Designing a minibinder for the PTS-dependent dihydroxyacetone kinase operon regulator

The binder covers a mostly helical surface of the PTS-dependent dihydroxyacetone kinase operon regulator, a sigma-54 dependent transcriptional regulator from Enterobacteriaceae. On this surface, basic side chains surround an exposed tryptophan and isoleucine. All complexes and binding outcomes here come from modelling, not measurement.

Target sequence: MIYLNICFTEQATDDVSATRLSTSLSFAEVEKEAIINAAQVTGGRIQEMSALLGIGRTTLWRKMKQHGIDAGQFKRRV

Starting binder: PPRLSIATLRRLFDYMYDLYDNPDDMSAEEIEERVAYLRERVREFREVEDPSPEKRRMLEEFAEQFEDMSPTFDEAIAEARRRDQ

Structure prediction before any mutation:
Amino acid sequence: MIYLNICFTEQATDDVSATRLSTSLSFAEVEKEAIINAAQVTGGRIQEMSALLGIGRTTLWRKMKQHGIDAGQFKRRV
Amino acid sequence: PPRLSIATLRRLFDYMYDLYDNPDDMSAEEIEERVAYLRERVREFREVEDPSPEKRRMLEEFAEQFEDMSPTFDEAIAEARRRDQ
């Protein structure tokens, strides 16, 4: 743990400044983009987003919170 | 309070998401009443004794998500009031 923690902290800093794109795109960013796309298509309706993404509503809400996605923003489109 | 079943909690989630998704056909007073109903259910959750781990997780998730939704409910009420003027 200690060795791992120290190494990751230093490497993570370098990765963030130089190569963040590849890490974010590989997993977390793809998930975030999928949720945003579902929100755009459904107007932020949780039940429809859940069906489109194939995940439960409570799981979807938790993932939105983790990614900083506010489904309410998609309801206020003019 | 009566024993709170998993099925009842699932119906409460359905009710909460339906309100979150579909407020536009409701008056401000109707939205307020439904929000108050949900808030009372969350208060009652504090009195549930020794819930199973699954039930405890659902009670906590419901309360947390209801609080997260509060700004959206507030905006829906304000919008409904503007429609009535």

The 85-residue binder meets the target with its first and third helices. Mutations always refer to the binder. Each design is made from, and compared with, the best so far, called the template.

1. Q: Is binding to the target worse or better with p.Tyr20His and p.Glu64Ser? A: Far worse, by prediction. In the template, Tyr20 rests against target Ile46, Trp61, Ala71 and Lys75 and hydrogen-bonds to the Gly72 backbone, while binder Glu64 pairs with target Lys65. The variant has no reliable placement, perhaps because smaller, more polar histidine fills the site poorly.

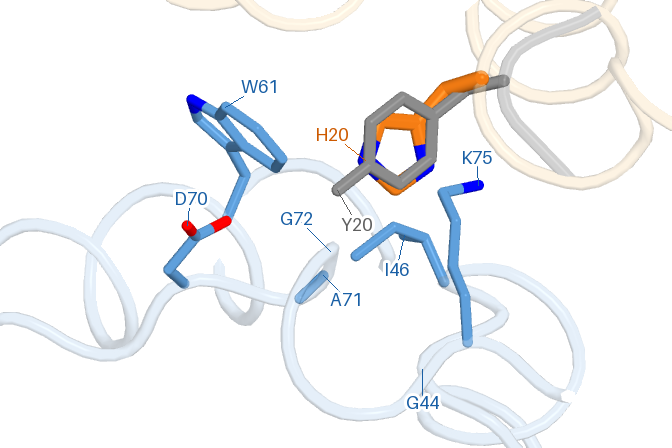
Mutation p.Tyr20His near target Ile46, Trp61 and Lys75, with the old side chain gray, the new one orange and target residues blue. In every panel, a dashed line is a polar contact in that particular model; a bond that most other predictions lack is treated as absent in the text.

2. Q: Do p.Arg10His, p.Tyr20Glu, p.Asp21Thr and p.Gln65Pro cost us anything in binding? A: Yes, a large loss is predicted. No convincing complex forms. Possible causes include a charge replacing the ring at 20, proline disturbing the third helix, and the removal of Asp21, which hydrogen-bonds to the backbone of target Ile46 and Gln47.

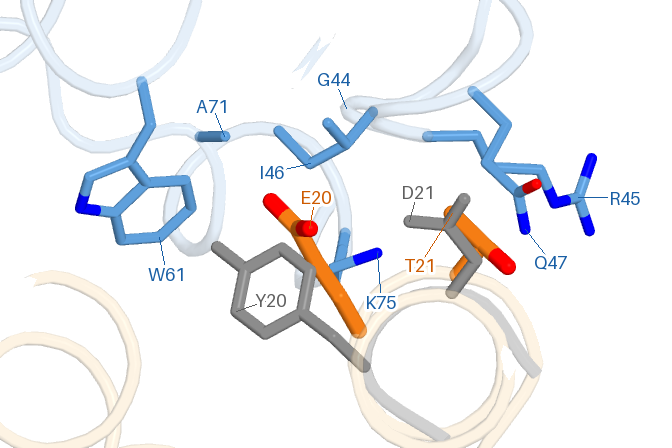
Mutations p.Tyr20Glu and p.Asp21Thr, laid onto the template's pose, near target Arg45, Ile46 and Gln47.

3. Q: Would p.Arg10Ala and p.Glu64Asp likely compromise the binder's hold? A: Unlikely; the modelled hold stays about the same, and the template is kept. Position 10 makes no lasting contact either way. The shorter Asp64 gives up the salt bridge to target Lys65, suggesting that this pairing is dispensable.

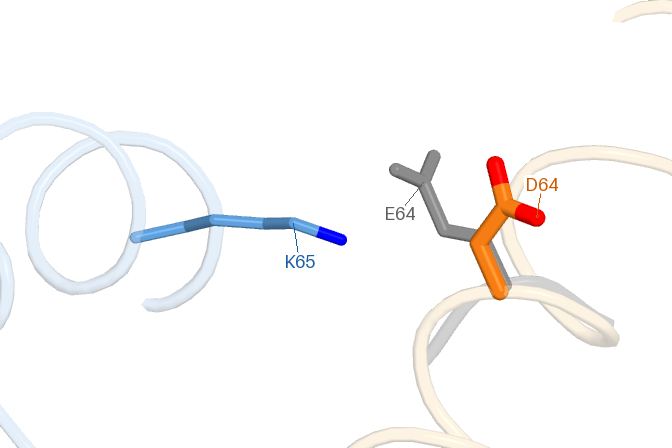
Mutation p.Glu64Asp beside target Lys65.

4. Q: Does the variant with p.Arg10Lys, p.Tyr20Phe, p.Met69Leu and p.Glu75Lys gain or lose affinity? A: It loses much of its predicted affinity. Position 20 loses its hydroxyl, the methionine against target Trp61 is replaced, and the acid paired with target Arg76 becomes a base. With no dependable pose, the cause stays unresolved.

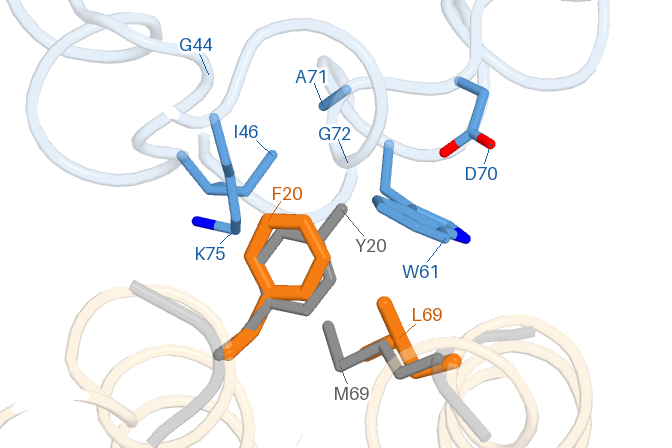
Mutations p.Tyr20Phe and p.Met69Leu near target Ile46, Trp61 and Gly72.

5. Q: Is binding worse or better with p.Asp14Glu and p.Met69Trp? A: Worse, in the model. Glu14 keeps the salt bridge to target Arg57, and Trp69 reaches target Ile46 as well as Trp61. Despite other new contacts, binder Tyr20 leaves Trp61 and Phe13 leaves target Thr58, so the bulky double ring may be displacing its neighbours.

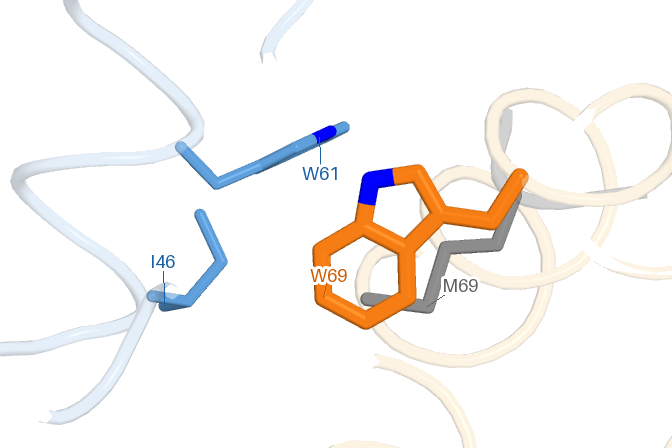
Mutation p.Met69Trp beside target Ile46 and Trp61.

6. Q: Do p.Arg10Leu and p.Glu75Tyr cost us any binding? A: No; predicted binding roughly holds, and the template stays. Leu10 remains clear of the target. Tyr75 still leans on target Arg76 without the salt bridge, so packing may suffice at this edge.

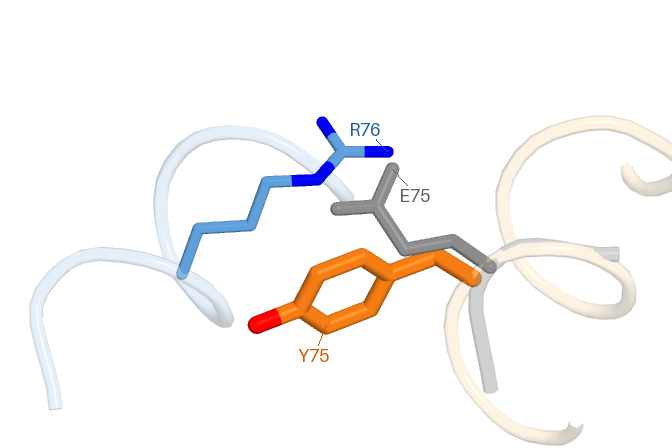
Mutation p.Glu75Tyr beside target Arg76.

7. Q: Would p.Asp14Glu, p.Glu61Tyr, p.Glu64Asn and p.Glu75Asp likely compromise the hold? A: Yes, severely, according to the prediction. Glu14 still pairs with target Arg57, and Tyr61 lies against target Thr58 and Arg62. However, the salt bridges to target Arg62, Lys65 and Arg76 all vanish. Losses tolerable singly may add up on so basic a surface.

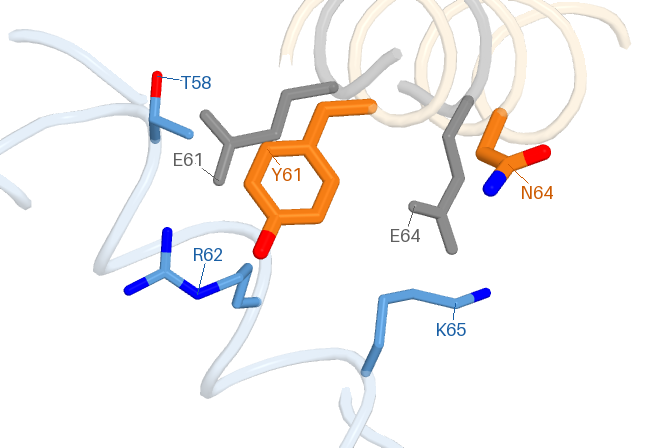
Mutations p.Glu61Tyr and p.Glu64Asn near target Thr58, Arg62 and Lys65.

8. Q: Is affinity gained or lost with p.Arg10Glu, p.Asp68Tyr, p.Met69Ile and p.Glu75Lys? A: Predicted affinity falls sharply. Tyr68 packs against target Trp61 and Lys65 and bonds to the target's Ile69 backbone, but lacks aspartate's hydrogen bond to Trp61 and salt bridge to Lys65. Binder Ile69 still touches Trp61, while Lys75 abandons target Arg76, plausibly repelled. New contacts along the first helix evidently do not compensate.

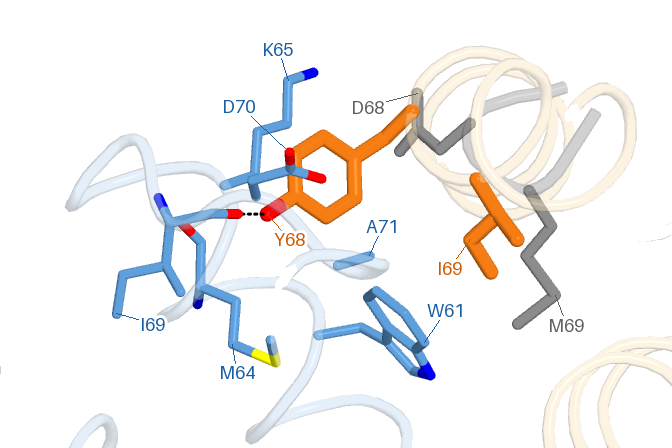
Mutations p.Asp68Tyr and p.Met69Ile near target Trp61, Lys65 and Ile69.

9. Q: Is binding worse or better with p.Pro51Gly and p.Asp68Ser? A: It is computed to be worse. Ser68 keeps the hydrogen bond to target Trp61, but loses the packing there and the salt bridge to target Lys65. Gly51 touches nothing on the target, yet could loosen its own loop. Either mutation might be responsible.

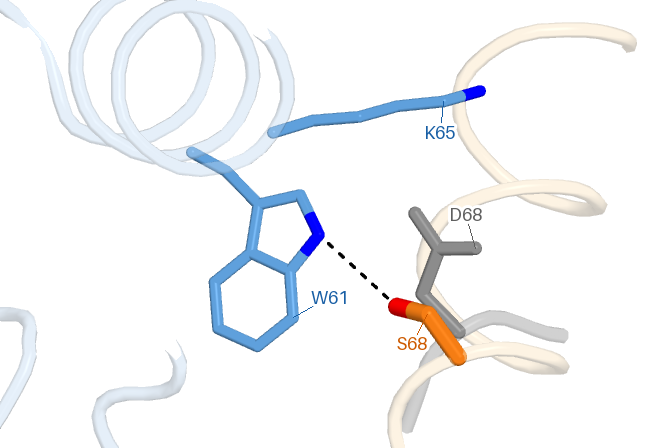
Mutation p.Asp68Ser beside target Trp61 and Lys65.

10. Q: Do p.Tyr17Met, p.Tyr20Phe, p.Asp21Asn and p.Gln65Pro cost us any binding? A: Yes, heavily, in the prediction. The binder finds no settled position. It gives up the ring lying on target Ile46, Arg57 and Thr58, the hydroxyl at 20 and the charge at 21, and proline again interrupts a helix. Their separate effects are unknown.

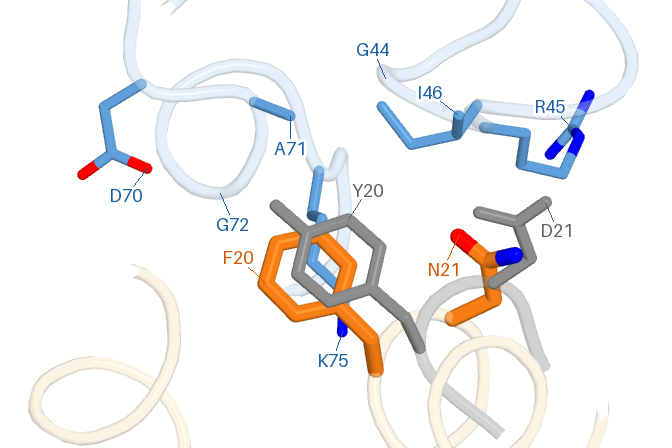
Mutations p.Tyr20Phe and p.Asp21Asn near target Arg45, Ile46 and Lys75.

11. Q: Would p.Tyr17Arg and p.Gln65Ile likely compromise the hold? A: Yes, the expected hold is far weaker. No trustworthy pose emerges. Arginine probably suits the site poorly, swapping a ring for a positive charge beside target Arg57. Branched isoleucine may also fit target Trp61 less well than glutamine does.

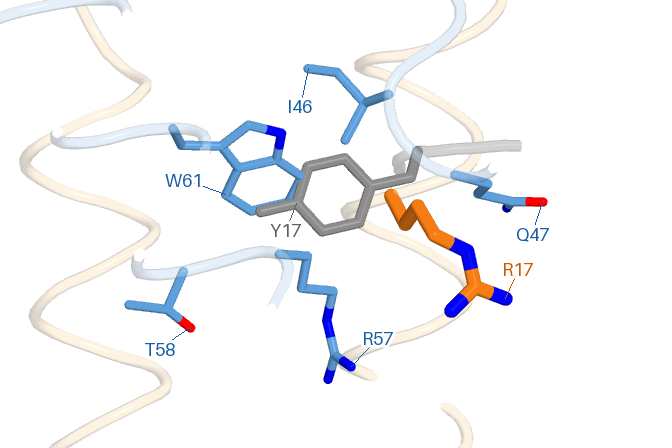
Mutation p.Tyr17Arg near target Ile46, Arg57 and Thr58.

12. Q: Does the variant with p.Arg3Asp, p.Phe13Ile, p.Tyr20Phe and p.Gln65Met gain or lose affinity? A: It loses affinity in the model. Phe20 keeps target Ile46, Ala71 and Lys75, but not Trp61 or the bond to Gly72. Met65 takes glutamine's place on Trp61, and binder Asp68 stops hydrogen-bonding to that ring. Ile13 loses touch with target Thr58, and position 3 stays outside the interface. No single loss stands out as the cause.

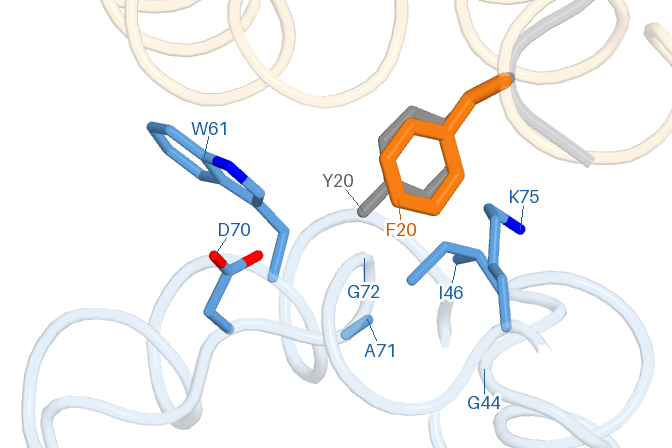
Mutation p.Tyr20Phe near target Ile46, Ala71, Gly72 and Lys75.

13. Q: Is binding worse or better with p.Glu64Asn and p.Asp68Gly? A: Worse, as predicted from the complex. Both salt bridges to target Lys65 disappear, and Gly68 only grazes Lys65 and Trp61. Glycine may also weaken the helix. A new hydrogen bond from binder Asp18 to target Gln47 does not seem to offset this.

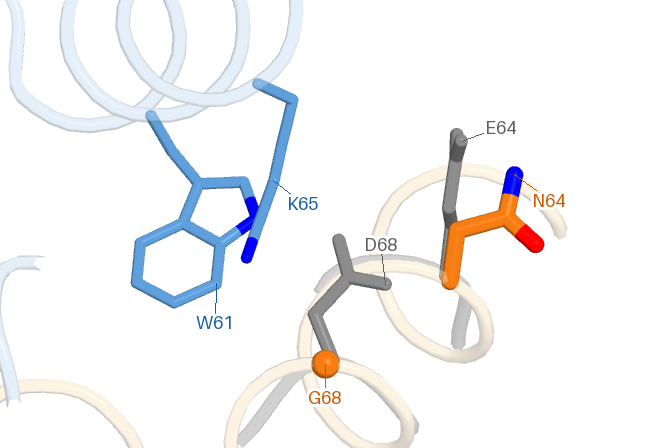
Mutations p.Asp68Gly and p.Glu64Asn beside target Trp61 and Lys65.

14. Q: Do p.Arg10Glu, p.Tyr20Phe, p.Gln65Met and p.Asp68Ser cost us any binding? A: No, predicted binding improves, and all four pass into a new template. Phe20 nestles against target Ile46, Ala71, Gly72 and Lys75. Met65 lies on target Trp61, which Ser68 merely brushes. Binder Tyr17 gains hydrogen bonds to target Thr58 as Phe13 leaves it. Glu10 makes no steady contact, though its charge may complement the basic target. Each mutation has appeared in a poorer design, so the benefit seems to depend on the combination.

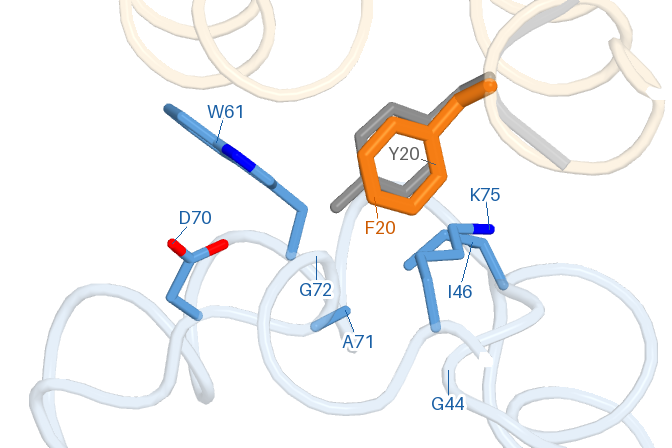
Mutation p.Tyr20Phe beside target Ile46, Ala71, Gly72 and Lys75.

15. Q: Would p.Phe20Asp and p.Glu61Leu likely compromise the hold? A: Yes, the computed hold weakens greatly, leaving no credible pose. Aspartate puts a small charged group where a ring covers target Ile46 and Ala71, and leucine cannot form a salt bridge with target Arg62. Both plausibly contribute.

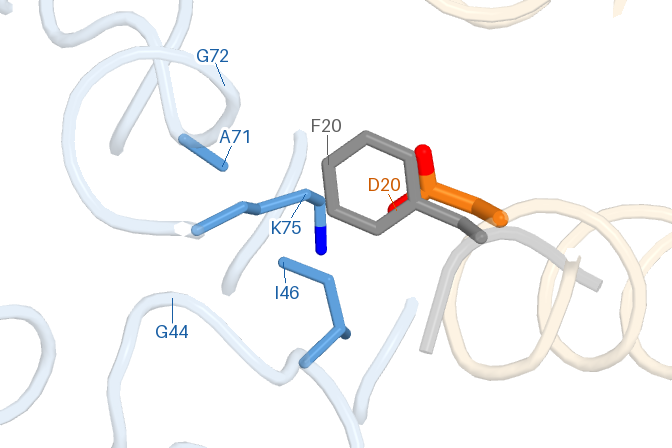
Mutation p.Phe20Asp near target Ile46, Ala71 and Lys75.

16. Q: Is affinity gained or lost with p.Tyr17Phe and p.Met69Tyr? A: Predicted affinity rises, and both mutations are carried forward. Phe17 forgoes the hydrogen bonds to target Thr58 but packs against Ile46, Arg57, Thr58 and Trp61. Tyr69 also meets Trp61, where the template's methionine has no steady contact. Together the rings probably enclose the tryptophan better.

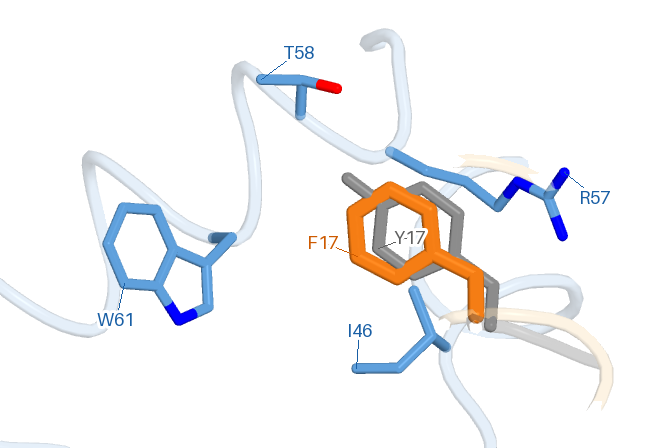
Mutation p.Tyr17Phe near target Ile46, Arg57, Thr58 and Trp61.

The best design overall carries p.Arg10Glu, p.Tyr17Phe, p.Tyr20Phe, p.Gln65Met, p.Asp68Ser and p.Met69Tyr. It is predicted to bind far better than the starting binder, with a confidently modelled interface.

Final binder: PPRLSIATLERLFDYMFDLFDNPDDMSAEEIEERVAYLRERVREFREVEDPSPEKRRMLEEFAEMFESYSPTFDEAIAEARRRDQ

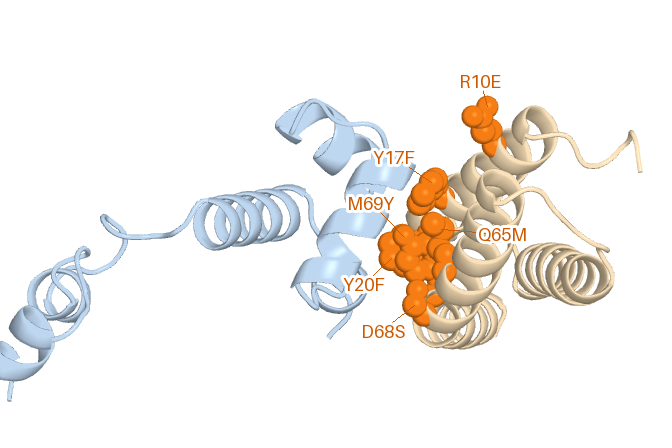
The final complex, with the target pale blue, the binder pale orange and side chains that differ from the start as orange spheres.

What does this target want from a binder? The predictions favor a hydrophobic centre around target Ile46 and Trp61, with phenylalanine at binder positions 17 and 20, methionine at 65 and tyrosine at 69. These are favored as a set, since none is tested alone.

Around that centre they favor acids. Binder Asp14 and Asp18 pair with target Arg57, Glu61 with Arg62, Glu64 with Lys65, and Glu75 with Arg77. Binder Asp21 pairs with target Lys75 and bonds to the backbone of Ile46 and Gln47. Positions 10, 64 and 75 tolerate some substitution, and serine at 68 does well only in combination.

The predictions argue against charged residues at 17 or 20, histidine at 20, proline or glycine in the third helix, lysine at 75, and stripping several salt bridges at once.